The target is a winged helix-turn-helix domain-containing protein from Bacteroidota.

Target sequence: MITEKLKNDVRTVLATLEEEGMMSVGELVYYTNLEEQDIMQVLAWLNEEKKVYLSSEKKRDCHVMLIY

Starting antibody Fv, numbered sequentially along each chain: VH: EVQLQQSGAELVKPGASVKLSCKASGYTFTKYRMYWVKQRPGQGPEWIGEINPRRGRTKFNEKFKSKATLTVDKSSSTAYIQLSSLTSEDSAVYYCSSPLPYNDDDEYEAYWGQGTTLTVSS VL: DVVMTQTPKFLLVSAGDRVTITCKASQSVSDYVAWYQQKPGQSPKLLIYYASYRYTGVPDRFTGSGYGTDFTFTISAVQAEDLAVYFCQQGYYAPITFGGGTKLEIK

This is the structural model for those sequences.
């Protein structure tokens, strides 16, 4: 079960990735105005759901793109 | 090797328009945003705006919204800035920059073109 | 817009001296600050990102620190080739904004 905040953050990140294509974590913070830790929580959830590709799961910053 | 090759220096009259180019090579042009920066002598750089070549989406610093137009030509991997209604305040060096290209280590990378000097003179 | 107030504007030092440059942001930008070196007639080159991470190939004498509003860039022992303008940049809030720059000259 995910929180209402996480649902909203997922929606925001997905919309941004759909419009912009591949983005770094730093770009996601800049474009969405979400906190970096909230972005990382969203990406972890989307990665587990196999909806995004992450170029690295170990580094603070990485490139993110949607899996279609 | 990533390169951002900018067009040559321009000398133009007040009131005219000019179009400057930035040709990208060494990476997939459509995957990364292209930023434009203005730098006058003795002043800090100013971010003009950006274009995402994927769909042509632009965003601008409000200061430059009526001054600058950003476009791309995907087939030549070239970004353009057009500056209109030129005044002496537009005399500066203009850079294209791609500060977020991917590398194998996922490190933040910053690439800058060599700059184009624009001189607006009577 | 976030204003990045950079000080000092000018430094004249001897080789081997320690240099400290500061940037103060008008509101918190987390650690989303980069530092650039621009040598005469050249485009800017990235030295530091995320306030303290050295970009690949940047010598250890260049360091950065800070979080929130107060950021410091240090050259521990200046060399002749460090003659340049240095400036900070925040990338947390749109639009991206830069400091006014610090011109470093060596005696």
């Amino acid at each position: 079960m995910i929180t209402e905040k996480l649902k909203n953050d997922v929606r925001t990140v997905l919309a941004t990735l759909e419009e912009e294509g591949m983005m770094s974590v730093g770009e996601l913070v800049y474009y969405t105005n979400l906190e970096e830790q909230d972005i990382m929580q969203v990406l972890a959830w989307l990665n587990e759901e196999k909806k995004v590709y992450l170029s690295s799961e170990k580094k603070r910053d990485c490139h993110v793109m949607l899996i279609y | 090797e990533v390169q951002l090759q900018q067009s040559g220096a321009e000398l133009v009259k007040p009131g005219a328009s000019v179009k400057l180019s930035c040709k990208a090579s060494g990476y997939t042009f459509t995957k990364y945003r292209m930023y434009w920066v203005k730098q006058r002598p003795g002043q800090g750089p100013e971010w003009i705006g950006e274009i995402n070549p994927r769909r042509g989406r632009t965003k601008f610093n409000e200061k430059f919204k009526s001054k600058a137009t950003l476009t791309v030509d995907k087939s030549s991997s070239t970004a353009y800035i057009q500056l209109s209604s030129l005044t002496s305040e537009d005399s500066a060096v203009y850079y294209c920059s791609s500060p977020l290209p991917y590398n194998d280590d996922d490190e933040y990378e910053a690439y800058w073109g060599q700059g184009t000097t624009l001189t607006v003179s009577s | 817009d976030v204003v990045m107030t950079q000080t000092p504007k000018f430094l004249l030092v001897s080789a081997g001296d320690r240099v400290t440059i500061t940037c103060k942001a008008s509101q918190s930008v987390s650690d989303y600050v980069a530092w650039y070196q621009q040598k005469p007639g050249q485009s800017p080159k990235l030295l530091i990102y995320y306030a303290s991470y050295r970009y690949t190939g940047v010598p250890d004498r260049f360091t950065g620190s800070g979080y929130g509003t107060d950021f410091t860039f240090t050259i521990s022992a200046v060399q002749a080739e460090d003659l340049a303008v240095y400036f900070c940049q925040q990338g947390y809030y749109a639009p991206i904004t830069f400091g006014g720059g610090t011109k470093l000259e060596i005696k």

All structures and binding effects described here were computed, not measured.

## Mutant 1

Heavy-chain K59->D/P101->T replaced residues that grazed target Y31 and H63, respectively. Computed binding went down sharply from the starting design. No reliable pose emerged, and such faint original contacts did not explain why.

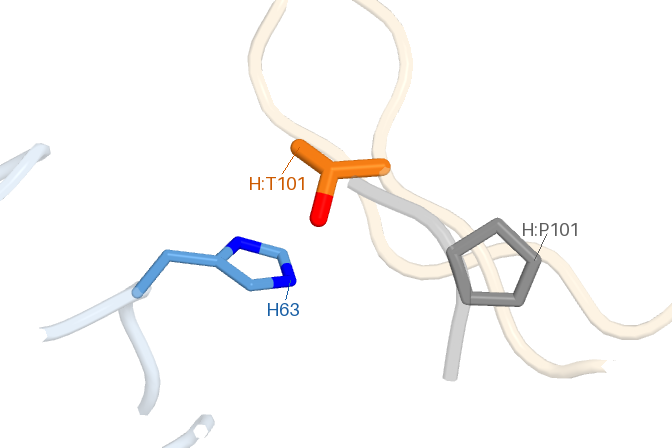
Heavy-chain P101->T overlaid on the earlier pose near target H63, with the old side chain gray, the new one orange and target residues blue. Here and below, any dashes link polar atoms that lie close in one sampled model; the discussion ignores those that don't recur across predictions.

## Mutant 2

Heavy-chain T28->D/N103->P came with light-chain Y93->R. T28 had no stable contact, N103 brushed target H63, and Y93 brushed target Y30 and N33.

The modelled interface improved, making this the incumbent. Light-chain R93 packed against target N33 and formed a salt bridge with E35, while neither heavy-chain replacement engaged the target. That charge pair was the likeliest contributor, though it was not tested alone.

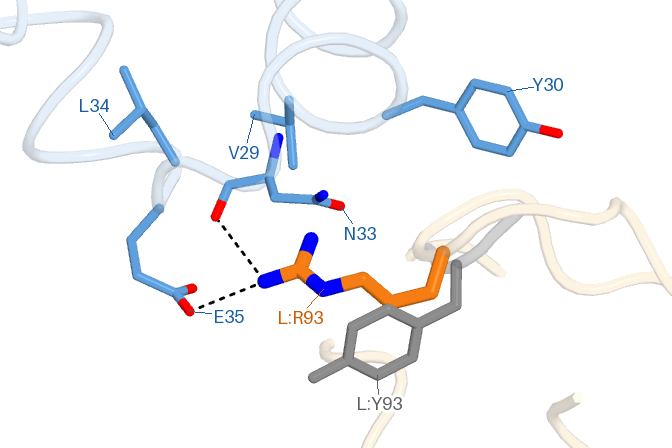
Light-chain Y93->R beside target Y30, N33 and E35.

## Mutant 3

Heavy-chain E107->S and light-chain R93->Y altered residues that formed salt bridges with target K59 and E35, respectively. The pair was predicted to be strongly deleterious. Serine made no lasting contact and tyrosine only skimmed target Y30, so losing either bridge, or both, probably mattered.

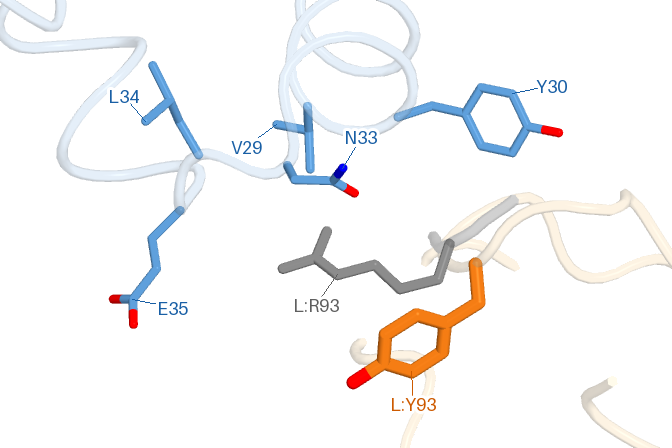
Light-chain R93->Y beside target Y30, N33 and E35.

## Mutant 4

Heavy-chain R55->K/D105->G accompanied light-chain R93->N. R55 had paired with target E18 and E19, D105 had grazed target K58, and R93 had engaged target N33 and E35.

The modelled interface deteriorated severely. All three replacements made only glancing contacts. Lysine kept the charge but not the salt bridges, perhaps lacking arginine's reach and broad hydrogen-bonding group, while asparagine offered target E35 no countercharge.

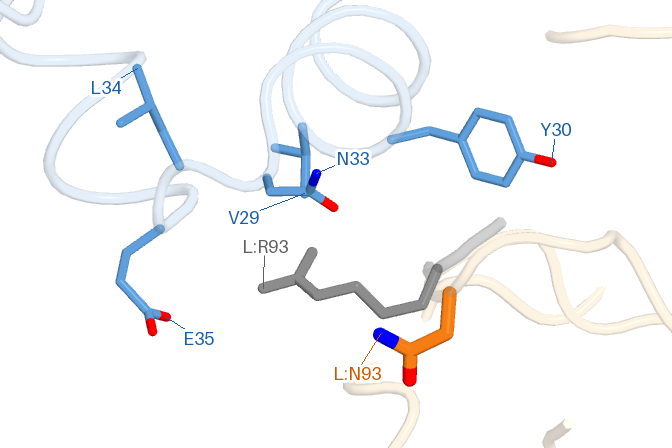
Light-chain R93->N near target Y30, N33 and E35.

## Mutant 5

Heavy-chain A110->D changed a position without steady contact, and light-chain G91->M one that lightly touched target Y30. Computed binding went up, and both were carried forward.

Light-chain M91 packed against target Y30, plausibly covering aromatic surface that glycine could not. Heavy-chain D110 stayed off the target, but neighboring contacts rearranged, leaving the credit uncertain.

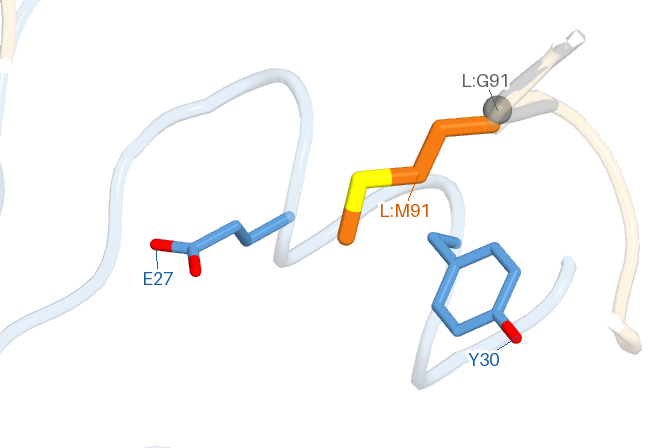
Light-chain G91->M beside target E27 and Y30.

## Mutant 6

Heavy-chain R33->Y/D106->N was combined with light-chain Y50->G. R33 had bridged target E20 and E27 and hydrogen-bonded to Y31. D106 had bonded to the target's K58–R60 backbone, and Y50 had contacted target G26, R60 and D61.

Computed binding dropped steeply, with no dependable pose. Removing two charges and an aromatic ring likely weakened several anchors at once.

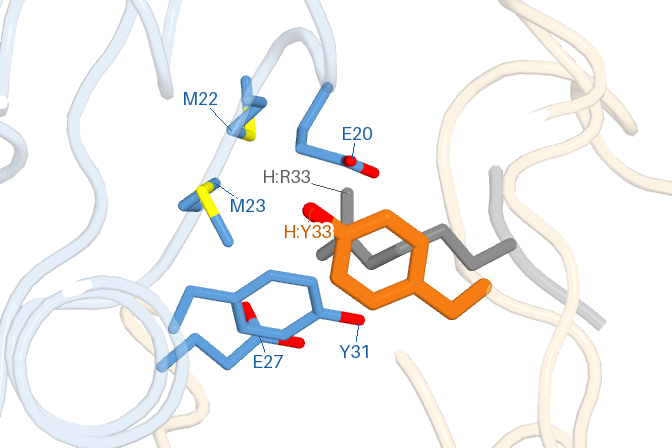
Heavy-chain R33->Y overlaid on the earlier pose near target E20, E27 and Y31.

## Mutant 7

Heavy-chain D106->N, at the contact with the target's K58–R60 backbone, joined light-chain D31->Q/Y32->K. D31 had paired with target R60 while lying near the like-charged E36. Y32 had packed on target G26 and V29 and hydrogen-bonded to E36.

This combination was predicted to be highly deleterious, and its pose was uncertain. Losing two acids beside a basic loop may have hurt, as may losing the tyrosine's packing.

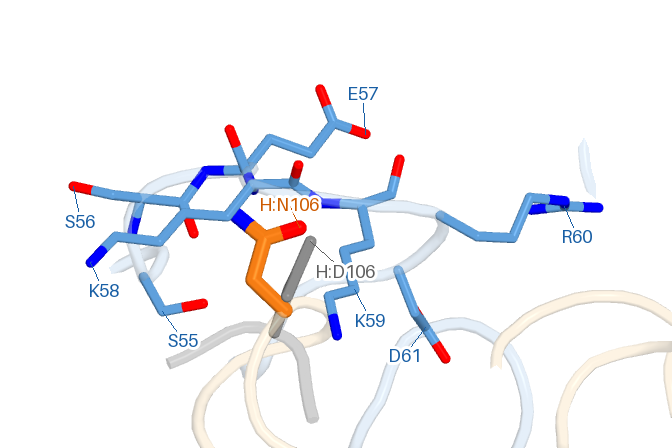
Heavy-chain D106->N overlaid on the earlier pose along target S55–D61.

## Mutant 8

Light-chain D31->E/Y53->L lengthened the acid paired with target R60 and replaced a ring resting on target K59 and R60. The modelled interface deteriorated markedly.

Light-chain E31 bridged both basic residues but remained near target E36, and light-chain L53 touched only R60. Heavy-chain D106 lost contacts with target K58 and K59 and approached the like-charged D61. That disturbance may have outweighed the added salt bridge.

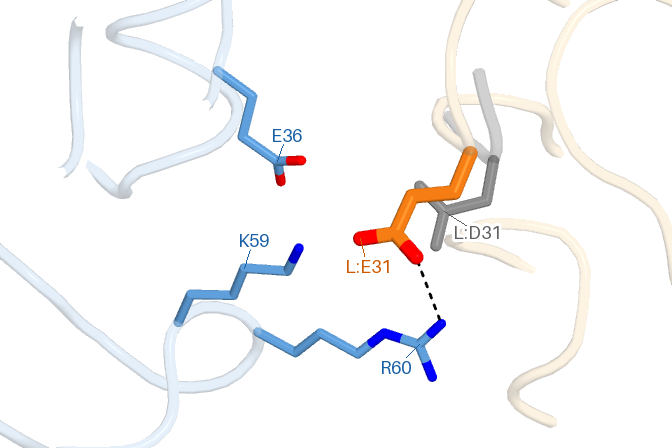
Light-chain D31->E among target E36, K59 and R60.

## Mutant 9

Light-chain R93->D/I96->R changed the partner of target N33 and E35 and a residue packed against target Y30. Computed binding went far down, and no trustworthy pose was found. Aspartate would be expected to repel target E35, and arginine may have fitted poorly in a hydrophobic contact.

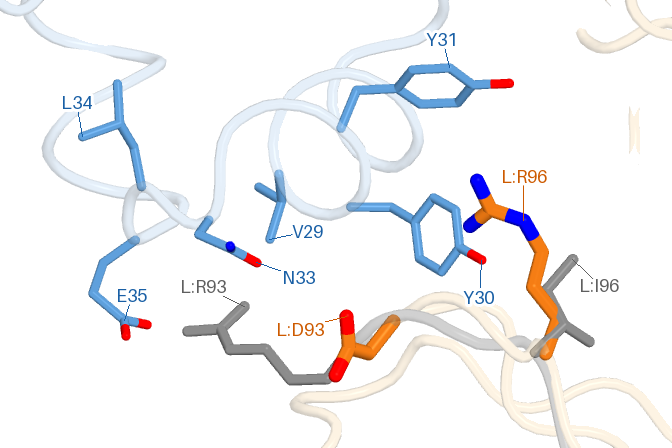
Light-chain R93->D/I96->R overlaid on the earlier pose near target Y30, N33 and E35.

## Mutant 10

Heavy-chain D28->T reverted a position without stable contact, while light-chain Y53->D replaced the ring on target K59 and R60. Together they were predicted to be deleterious.

Neither new residue engaged the target, despite the basic loop near light-chain D53. Lost ring packing may have mattered in this pose, along with heavy-chain D106's lost contacts to target K58 and K59.

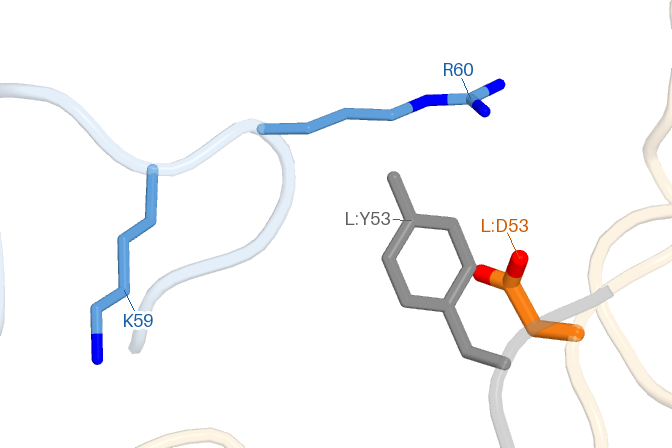
Light-chain Y53->D near target K59 and R60.

## Mutant 11

Heavy-chain G56->D was paired with light-chain I96->L. G56 had no persistent contact, whereas I96 packed on target Y30 and hydrogen-bonded to it through its own backbone.

The modelled interface improved, and this became the incumbent. The pose shifted: light-chain L96 kept the packing without the hydrogen bond, heavy-chain E50 gained a bond to target Y30, and heavy-chain R33 packed on target E27. Heavy-chain D56 made no steady contact. Better overall seating may explain the gain, despite some lost bonds to target E18 and E19.

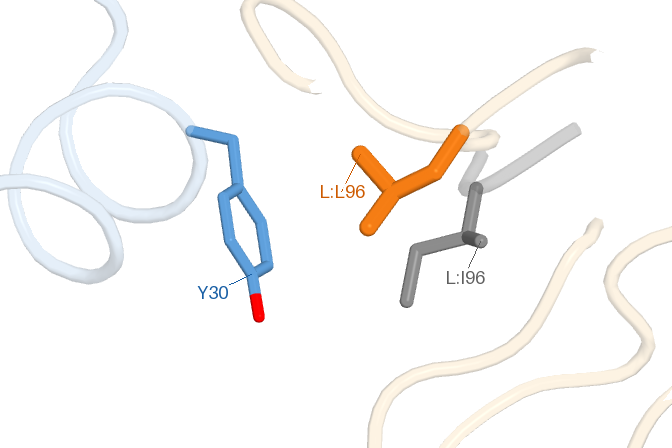
Light-chain I96->L against target Y30.

## Mutant 12

Heavy-chain Y102->H/E107->Q replaced a ring packed on target H63 and an acid that now only grazed target K59. The changes were predicted to be neutral and were not kept. Neither replacement held a contact, suggesting that both original contacts were dispensable in this pose.

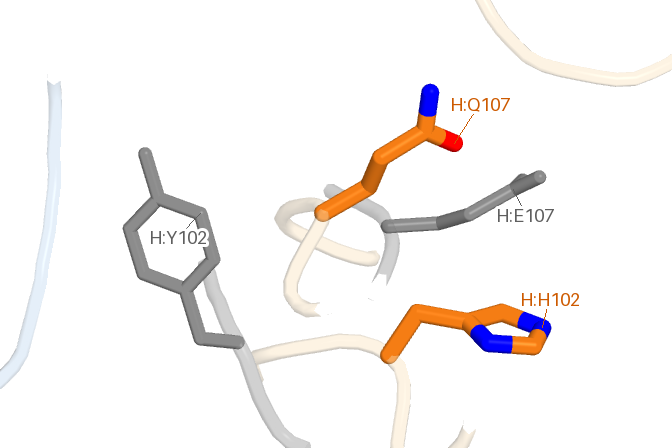
Heavy-chain Y102->H/E107->Q with the old binder overlaid on the new pose, and no target residue close enough to draw.

## Mutant 13

Heavy-chain P101->M came with light-chain Y53->D. P101 had brushed target S24 and D61, and Y53 by now only skimmed target R60.

Computed binding was essentially unchanged, so the incumbent stayed. Neither new residue engaged the target. Unlike in mutant 10, light-chain Y53 had little packing to lose, which may explain the tolerance.

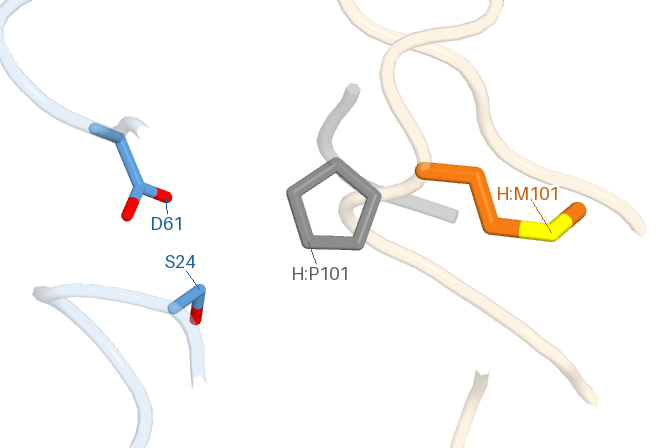
Heavy-chain P101->M near target S24 and D61.

## Mutant 14

Heavy-chain P99->A/P101->M replaced two CDR-H3 prolines, the first without steady contact and the second grazing target S24 and D61. The modelled interface deteriorated greatly.

Neither replacement engaged the target, yet heavy-chain R33 lost its salt bridge to target E20 and its packing on E27. Since P101->M was tolerated in mutant 13, suspicion fell on P99->A or the double loss, which may have loosened the loop.

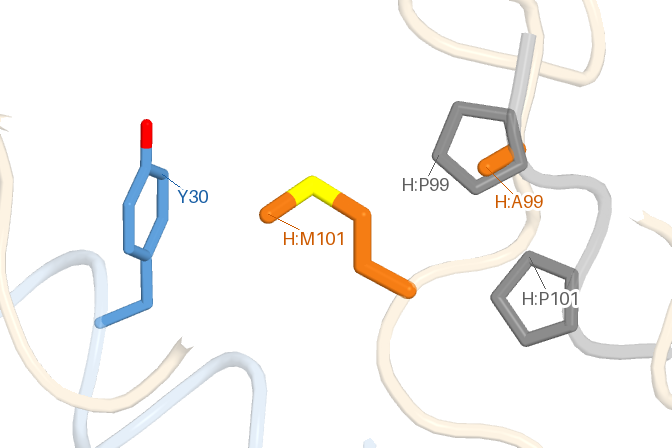
Heavy-chain P99->A/P101->M near target Y30, with the old binder overlaid on the new pose.

## Mutant 15

Heavy-chain K31->Y was made with light-chain Y92->R. K31 had packed on target M22, while Y92 had packed on target V29 and hydrogen-bonded to E35. Computed binding held about level, and the incumbent remained.

Both replacements kept the packing. Light-chain R92 also bridged target E35 and bonded to the backbone of N33 and L34, but light-chain R93 lost its hold on target N33. The arginines may simply have traded contacts.

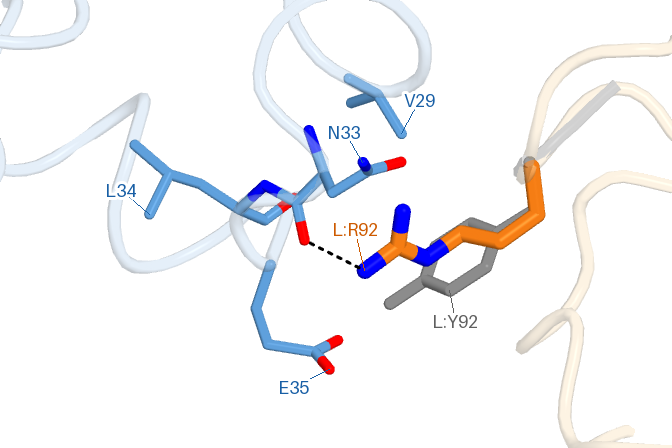
Light-chain Y92->R beside target V29, N33, L34 and E35.

## The resulting design

Mutant 11 was the best overall, with a confidently modelled interface and computed binding far above the start. It carried heavy-chain T28->D/G56->D/N103->P/A110->D and light-chain G91->M/Y93->R/I96->L.

Final sequence: VH: EVQLQQSGAELVKPGASVKLSCKASGYDFTKYRMYWVKQRPGQGPEWIGEINPRRDRTKFNEKFKSKATLTVDKSSSTAYIQLSSLTSEDSAVYYCSSPLPYPDDDEYEDYWGQGTTLTVSS VL: DVVMTQTPKFLLVSAGDRVTITCKASQSVSDYVAWYQQKPGQSPKLLIYYASYRYTGVPDRFTGSGYGTDFTFTISAVQAEDLAVYFCQQMYRAPLTFGGGTKLEIK

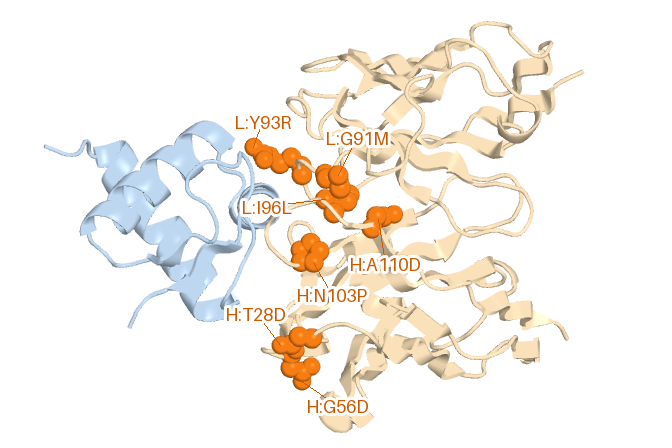
The final complex, with the target pale blue, the binder pale orange and side chains that differ from the start as orange spheres.

## What the predictions favor

The predictions favor arginines facing the target's acids: heavy-chain R33, R55 and R57 around E18–E20 and E27, and light-chain R93 at E35. Target Y30 and Y31 suit hydrophobic packing, as from light-chain L96 on Y30, plus hydrogen bonds from heavy-chain R33, Y35 and E50. Light-chain M91 also packed on Y30 when introduced, though this was not a clear contact in the final pose.

The target's K59–D61 loop suits acids at heavy-chain 106 and light-chain 31, alongside light-chain Y50. Light-chain Y32 and Y92 cover target V29 while bonding to E36 and E35, although arginine was tolerated at 92.

Since changes always came in groups, the cautions are inferences. The models argue against removing those charges, placing a charge at light-chain 96, or replacing both heavy-chain P99 and P101. Even charge-preserving swaps appeared in mutants predicted to bind much more weakly, so added salt bridges should be weighed against the contacts they displace.